The starting design was a helical minibinder of 91 residues, modelled against an archaeal intracellular proteinase inhibitor BsuPI domain-containing protein.

Target sequence: MKKKVVAGGIAGLVVCSLTYVTWIGWFANTQTIERVTFGVSKGFYGKKDPVKIWVKNERNKPTKIIAFPSLLQKLTVKGWKYVLGLAWIPEFSVTVSPDEKVVLYTWDEPKDRGMYRVSFTREEELVGKDVYLFFSVI

Starting binder sequence: MKKVLRYFRLAFERVAPDIEKDEPEEQKELIVKFLKENEPLYKAAFKKHGVSEEAADEFFSELYEAARTESLEEFRESFKRISREFLEKVS

The predicted pose of the binder on its target:
Amino acid sequence: MKKKVVAGGIAGLVVCSLTYVTWIGWFANTQTIERVTFGVSKGFYGKKDPVKIWVKNERNKPTKIIAFPSLLQKLTVKGWKYVLGLAWIPEFSVTVSPDEKVVLYTWDEPKDRGMYRVSFTREEELVGKDVYLFFSVI
Amino acid sequence: MKKVLRYFRLAFERVAPDIEKDEPEEQKELIVKFLKENEPLYKAAFKKHGVSEEAADEFFSELYEAARTESLEEFRESFKRISREFLEKVS
């Protein structure tokens, strides 16, 4: 009985861990809005690996990108906490050609281990509808 | 300039809920951190709009003074006022 309960607990941890790794590695590190895709380069980073936040224009025409990464947060026991408030200035917007991928920001500082999210601010939607991209530092 | 300052204030409002979670003295440190993180980029935007380095330095000096001495709630109001006065001065 104890061995079966332990085996069930271990199997449960494995399934939860694989679900988390799959979610963060394949689904939570990109998001698409109106055929424009935002992403981070991968789901898991070392403490000194640069995190590149990119945009890809999946439209068939040149598109001016006015949604920028605006807030980087780390998950703590108190919830999501501010790590970096990114400059969002429309004068530095970029126009991205069809099917091109452009890096918007590179976070290249030493990092604490944990789960992070980056959000984007769109000019019209500053509250309640943020796009979140998730990644982990290990 | 009006858009630039609006975006700067909105950038602060996005971090403010996280800052509010901390004790008052830590809140002040986080506001100063926010200003330091954003100062180079917004000075570049100001320069692009023809604003002198001296005027930009004065603007940030006023924000830093408010950040070090005021509560989060007071700083919100000061940010609005300092920004409005700066816009009128350089426009």

The binder's first and second helices lay along the target stretch from Trp80 to Phe92, which runs from a strand through a loop into a short helix. Binder Val15, Ile19 and Leu30 gathered around target Tyr82, while binder Glu37 and Asn38 hydrogen-bonded to the strand's backbone. Every statement about binding here rests on computed structures and predicted interfaces, with nothing measured. Each mutant carried one or two swaps in the binder and was compared with the parent, the best design up to that point.

## Mutant 1: positions 31 and 49

Swapping isoleucine 31 to threonine and histidine 49 to arginine was predicted to improve binding. At the end of the second helix, Arg49 replaced a hydrogen bond to target Glu91 with a salt bridge, whereas neither residue at 31 touched the target steadily. Charge pairing seemed the likelier cause, although the swaps were not separated. Both were carried forward.

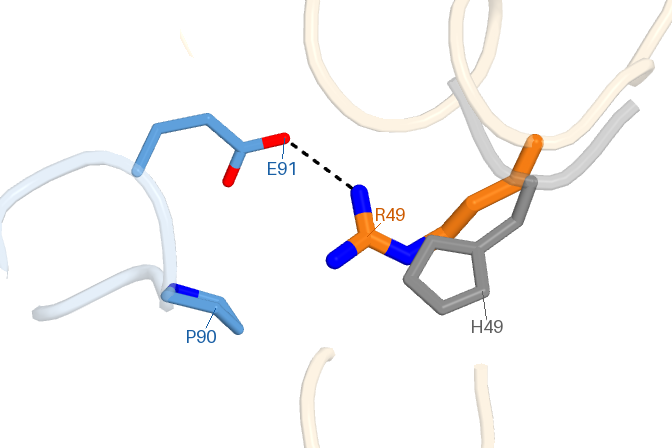
Histidine 49 to arginine beside target Pro90 and Glu91, with the old side chain gray, the new one orange and target residues blue. These views use one predicted model apiece and draw its polar contacts as dashes; some don't hold up in repeat predictions, and the text doesn't count them.

## Mutant 2: positions 37 and 60

Glutamate 37 to glutamine, with phenylalanine 60 to tryptophan, gave better computed binding than the parent. Gln37, in the second helix, kept the earlier contacts and added a hydrogen bond to the backbone of target Val83, plausibly because an amide can donate where a carboxylate only accepts. Position 60, in the third helix, made no lasting target contact. This mutant became the parent.

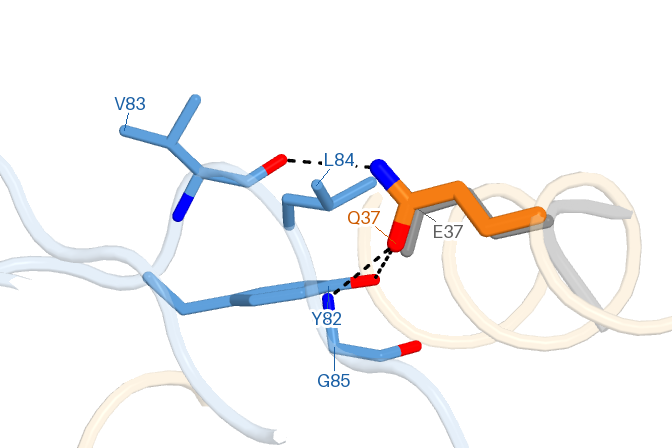
Glutamate 37 to glutamine beside target Tyr82, Val83, Leu84 and Gly85.

## Mutant 3: positions 22 and 41

The mutant with aspartate 22 to arginine and leucine 41 to glutamine was predicted to bind less tightly. Loop residue Asp22 had formed salt bridges with target Lys78 and Lys81; arginine merely rested against Lys81, bringing like charges together. Gln41 still met target Phe92, though with a more polar surface. Either change could have contributed.

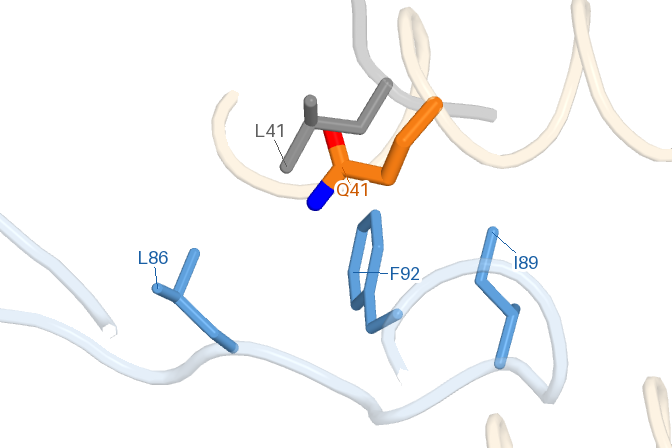
Leucine 41 to glutamine near target Leu86, Ile89 and Phe92.

## Mutant 4: position 30

With leucine 30 swapped to phenylalanine, the binder was expected to engage the target far less readily. Both side chains lay against target Tyr82, but the hydrogen bonds from the backbone of binder Phe34 to Tyr82, and from binder Lys21 to the target Trp80 backbone, disappeared. The rigid ring may have crowded this part of the second helix.

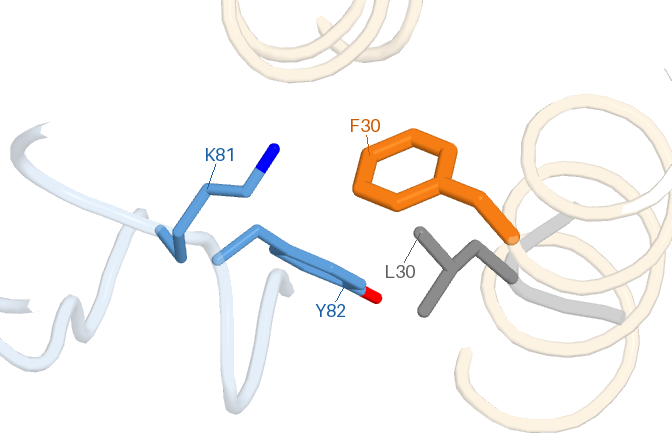
Leucine 30 to phenylalanine beside target Lys81 and Tyr82.

## Mutant 5: positions 37 and 49

Returning glutamine 37 to glutamate and arginine 49 to histidine weakened predicted affinity. The bond to the target Val83 backbone was lost, and the salt bridge to target Glu91 reverted to a hydrogen bond. Since Thr31 and Trp60 remained, the result supported the value of Gln37 and Arg49 as a pair.

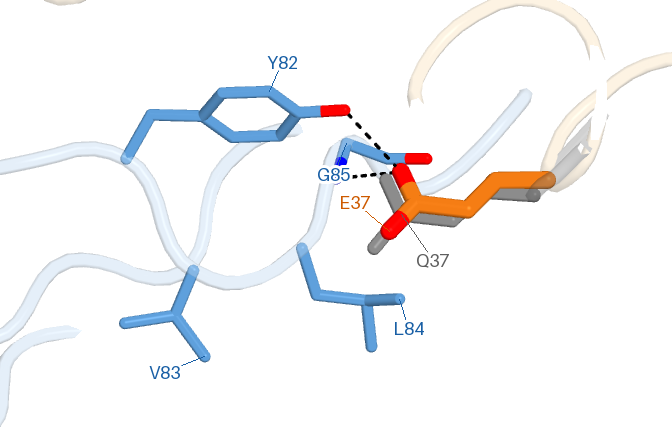
Glutamine 37 to glutamate beside target Tyr82, Val83, Leu84 and Gly85.

## Mutant 6: position 11

The binder with alanine 11 to isoleucine was expected to bind less avidly than the parent. Ala11, in the first helix, had touched target Ala87, and isoleucine also reached Ser70 and Leu86. However, binder Phe34 left target Gly85, and binder Tyr42 lost its bond to the target Trp88 backbone, suggesting that the extra bulk disturbed the neighbouring helix.

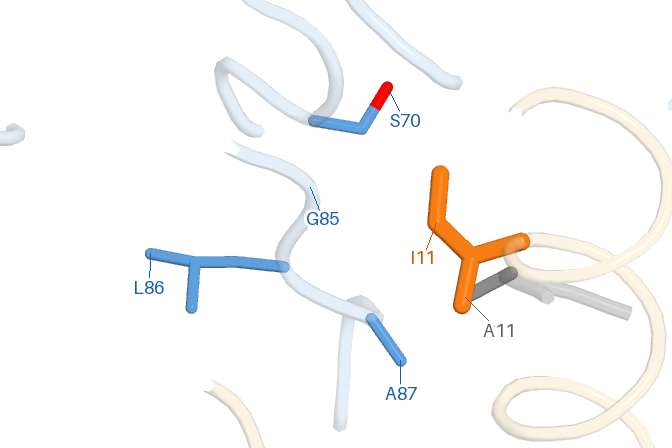
Alanine 11 to isoleucine among target Ser70, Gly85, Leu86 and Ala87.

## Mutant 7: positions 38 and 42

When asparagine 38 to tryptophan and tyrosine 42 to tryptophan were introduced, predicted binding weakened sharply. Asn38 had hydrogen-bonded to the target backbone at Gly85 and Ala87, and Tyr42 at Trp88. The tryptophans offered only packing, with Trp42 shifting to target Pro90, and probably left those backbone groups poorly satisfied.

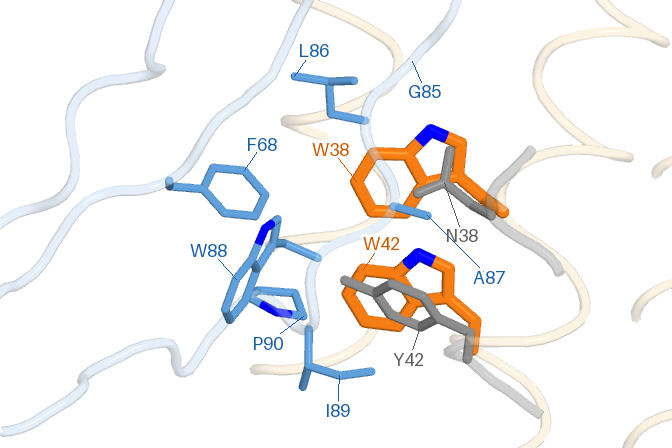
Asparagine 38 to tryptophan and tyrosine 42 to tryptophan near target Phe68 and the stretch from Gly85 to Pro90.

## Mutant 8: positions 11 and 22

Alanine 11 to leucine, with aspartate 22 to methionine, was computed to be strongly unfavorable for binding. Leu11 traded target Ala87 for Ser70 and Leu86, while uncharged Met22 touched target Lys81 but could form no salt bridges. Crowding and lost charge pairing may both have mattered.

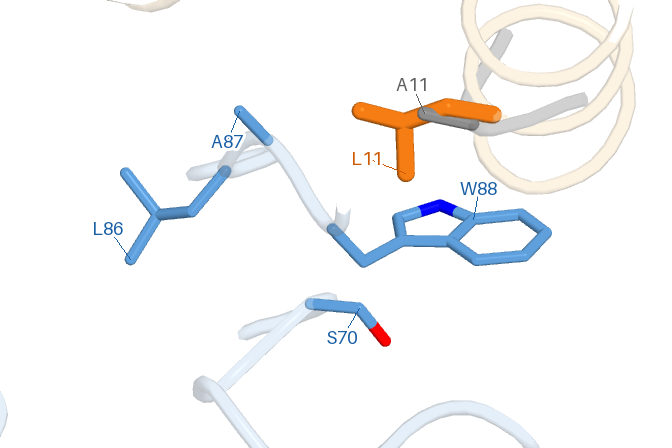
Alanine 11 to leucine near target Ser70, Leu86, Ala87 and Trp88.

## Mutant 9: position 30

The leucine 30 to glutamine mutant was predicted to bind more tightly than the parent. Packing against target Tyr82 gave way to a hydrogen bond from residue 30's own backbone. Binder Lys33 also bonded to the Tyr82 backbone, and binder Arg14 gained a salt bridge with target Asp130. A flexible polar side chain perhaps let the helix settle better than leucine or phenylalanine had. The swap was carried forward.

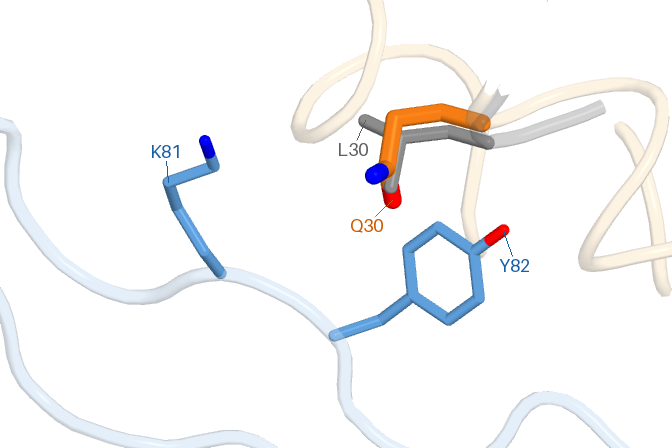
Leucine 30 to glutamine beside target Lys81 and Tyr82.

## Mutant 10: positions 3 and 45

With lysine 3 to arginine and alanine 45 to glycine, the binder was expected to bind less readily. Position 3 moved its salt bridge from target Glu124 to Glu123, and position 45 only grazed target Ile89 and Glu91 either way. Binder Lys33 lost its bond to the target Tyr82 backbone. These contacts explained little, though glycine may have loosened the second helix.

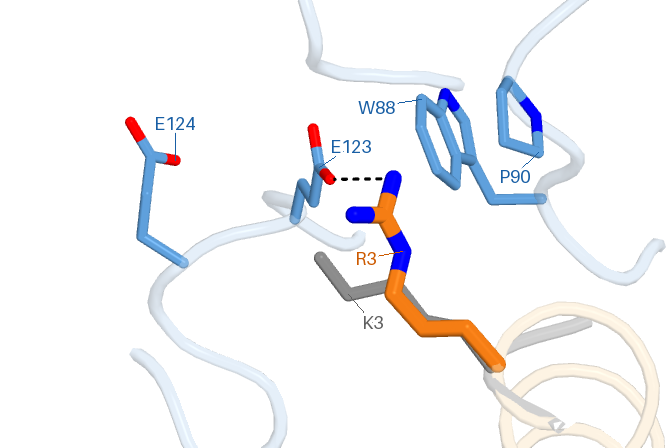
Lysine 3 to arginine near target Trp88, Pro90, Glu123 and Glu124.

## Mutant 11: positions 14 and 49

Swapping arginine 14 to glutamate and arginine 49 to methionine greatly reduced predicted affinity. Glu14, in the first helix, hydrogen-bonded to target Ser70 and Thr121 but gave up the salt bridge with Asp130. Met49 touched target Glu91 without pairing with its charge. Both acidic sites thus lost an arginine partner, and their separate shares were unknown.

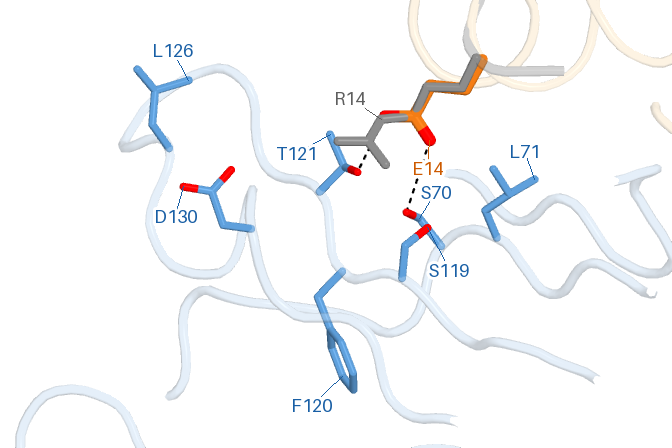
Arginine 14 to glutamate near target Ser70, Leu71, Ser119, Phe120, Thr121, Leu126 and Asp130.

## Mutant 12: positions 10 and 11

The binder with leucine 10 to glutamate and alanine 11 to isoleucine was expected to bind less avidly. Glu10 largely gave up leucine's hydrophobic contact with target Leu126. Ile11 spread over target Gly85, Leu86 and Ala87, and binder Phe34 again left Gly85, consistent with limited room there.

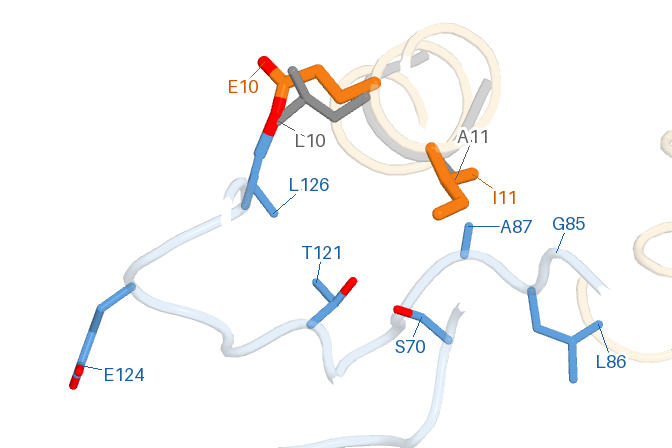
Leucine 10 to glutamate and alanine 11 to isoleucine near target Ser70, Gly85, Leu86, Ala87, Thr121, Glu124 and Leu126.

## Mutant 13: positions 11 and 38

Introducing alanine 11 to tyrosine and asparagine 38 to leucine made predicted binding much weaker. Tyr11 extended to target Ser70, while Leu38 touched target Ala87 but could not reproduce asparagine's bonds to the Gly85 and Ala87 backbone. The mutant probably combined crowding with a loss of polar complementarity.

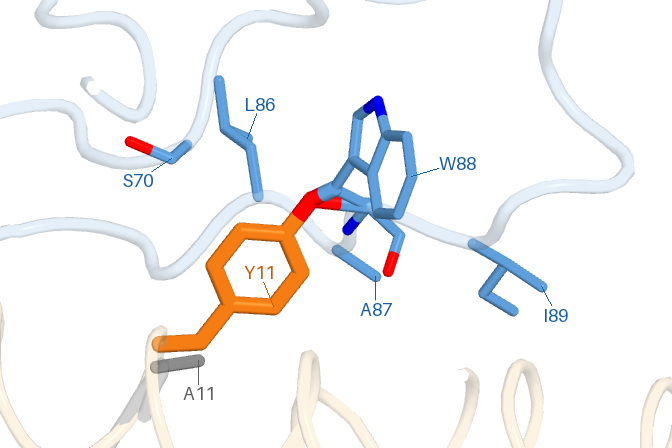
Alanine 11 to tyrosine near target Ser70, Leu86, Ala87, Trp88 and Ile89.

## Mutant 14: position 21

Lysine 21 to arginine was computed to bind worse than the parent. At the end of the first helix, arginine kept the bond to the target Trp80 backbone but no longer lay against Lys78, which also lost its salt bridge with binder Asp22. Despite the conserved charge, the broader guanidinium group apparently fitted less well.

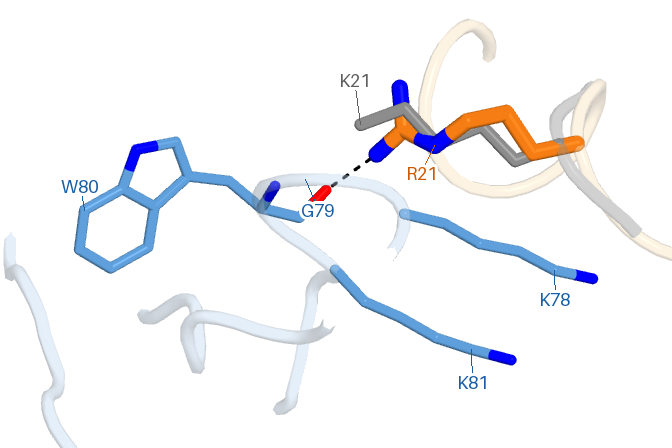
Lysine 21 to arginine beside target Lys78, Gly79, Trp80 and Lys81.

## Mutant 15: positions 6 and 7

The mutant with arginine 6 to leucine and tyrosine 7 to arginine was predicted to bind far less tightly. Leu6 gained contact with target Leu126, while Arg7 kept tyrosine's contact with target Trp88 but not with Glu124. Losing the aromatic ring may have been costly, although the contacts did not account for so large a decline.

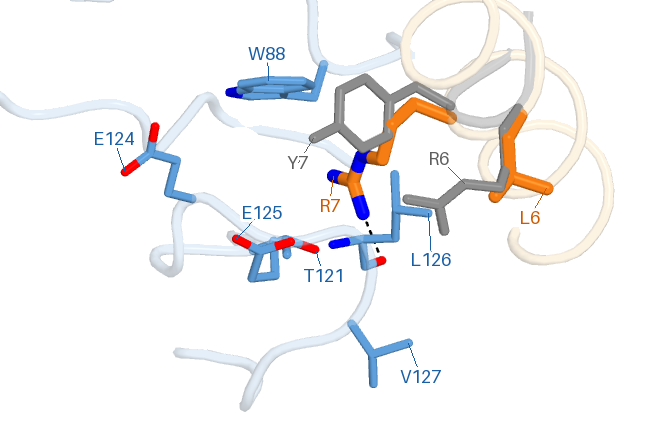
Arginine 6 to leucine and tyrosine 7 to arginine near target Trp88, Thr121, Glu124, Glu125, Leu126 and Val127.

## Mutant 16: positions 4 and 37

With valine 4 to leucine and glutamine 37 to methionine, the binder was expected to bind about as readily as before. Leu4 reached target Ile89, which valine had only brushed. Met37 exchanged hydrogen bonds to the target backbone for packing across Tyr82, Leu84 and Gly85. Added hydrophobic contact may have offset the lost bonds, and the parent was retained.

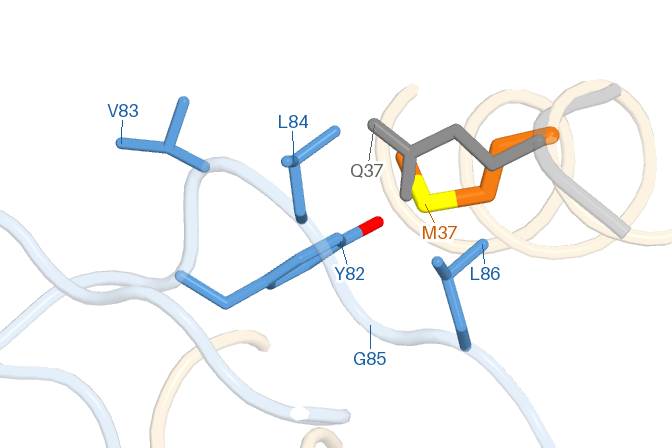
Glutamine 37 to methionine along target Tyr82, Val83, Leu84, Gly85 and Leu86.

## Mutant 17: position 37

Glutamine 37 to glutamate, this time alone, severely weakened predicted affinity. Glu37 bonded to target Tyr82 and the Gly85 backbone but lost Val83, and binder Gln30 and Lys33 lost their bonds to Tyr82. Since methionine had been tolerated alongside Leu4, a negative charge against the strand seemed a greater liability than the missing hydrogen bond.

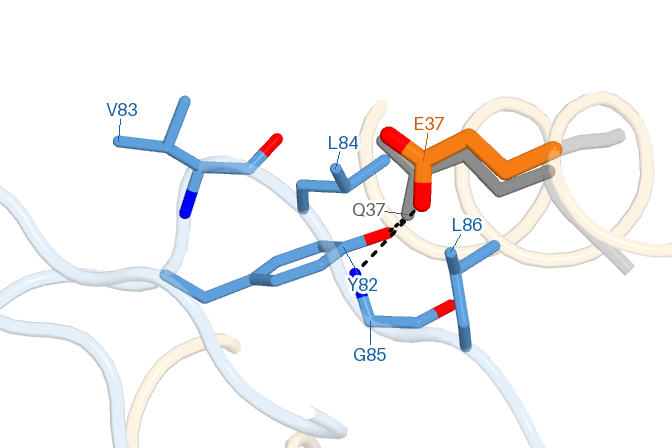
Glutamine 37 to glutamate along target Tyr82, Val83, Leu84, Gly85 and Leu86.

## Mutant 18: position 22

The binder with aspartate 22 to tyrosine was expected to bind much less avidly. Tyrosine leaned on target Lys81 in place of the salt bridges with Lys78 and Lys81. This single swap agreed with the arginine and methionine mutants, suggesting that the lysines called for an acidic partner.

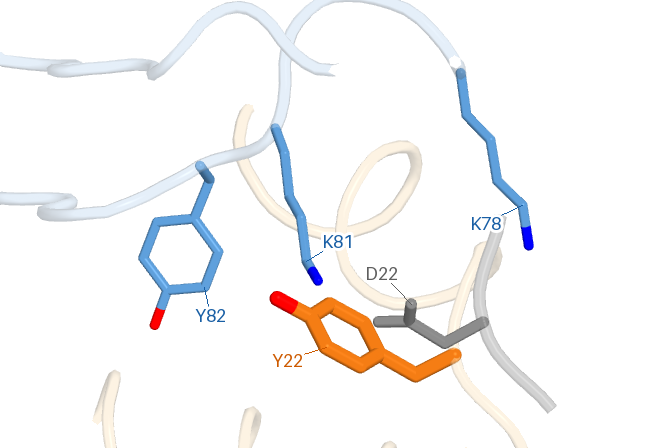
Aspartate 22 to tyrosine near target Lys78, Lys81 and Tyr82.

## Mutant 19: position 18

When aspartate 18 was swapped to glutamate, predicted binding fell steeply. Glu18 kept its contacts with target Gln73, Lys81 and Tyr82, even adding a hydrogen bond to Lys81. However, binder Arg14, Lys21 and Asp22 lost their links to target Asp130, Trp80 and Lys78, respectively. The extra methylene may have displaced the first helix.

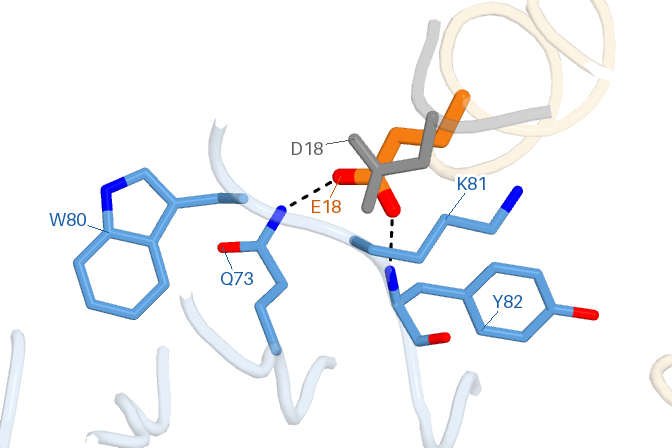
Aspartate 18 to glutamate among target Gln73, Trp80, Lys81 and Tyr82.

## The final design and the target's preferences

The best design was mutant 9, which carried Gln30, Thr31, Gln37, Arg49 and Trp60. Its interface was confidently modelled, and its predicted binding was far better than that of the starting design.

Final binder sequence: MKKVLRYFRLAFERVAPDIEKDEPEEQKEQTVKFLKQNEPLYKAAFKKRGVSEEAADEFWSELYEAARTESLEEFRESFKRISREFLEKVS

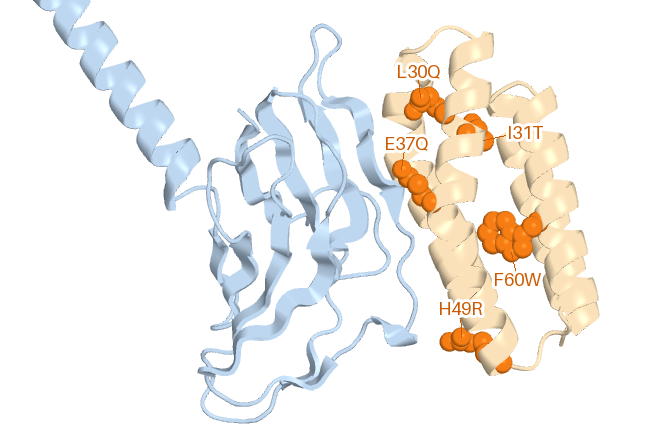
The final complex, with the target pale blue, the binder pale orange and side chains that differ from the start as orange spheres.

The predictions favored a binder that satisfied the target's backbone from Trp80 to Trp88 without crowding it. Single swaps gave the clearest guidance: a small alanine at binder position 11, the short aspartate at 18, lysine at 21, an acid at 22 facing the target's lysines, flexible polar glutamine at 30 beside target Tyr82, and an uncharged side chain at 37.

Paired swaps suggested, less firmly, keeping the hydrogen-bonding Asn38 and Tyr42, arginines at 14 and 49 opposite target Asp130 and Glu91, and the packing of Tyr7, Leu10 and Leu41. The predictions disfavored bulk at 11, an aromatic ring at 30, a negative charge at 37, and hydrophobic replacements for the polar partners at 22 and 38. Even swaps that conserved charge were unfavorable at 18 and 21, where length and shape appeared to matter as well.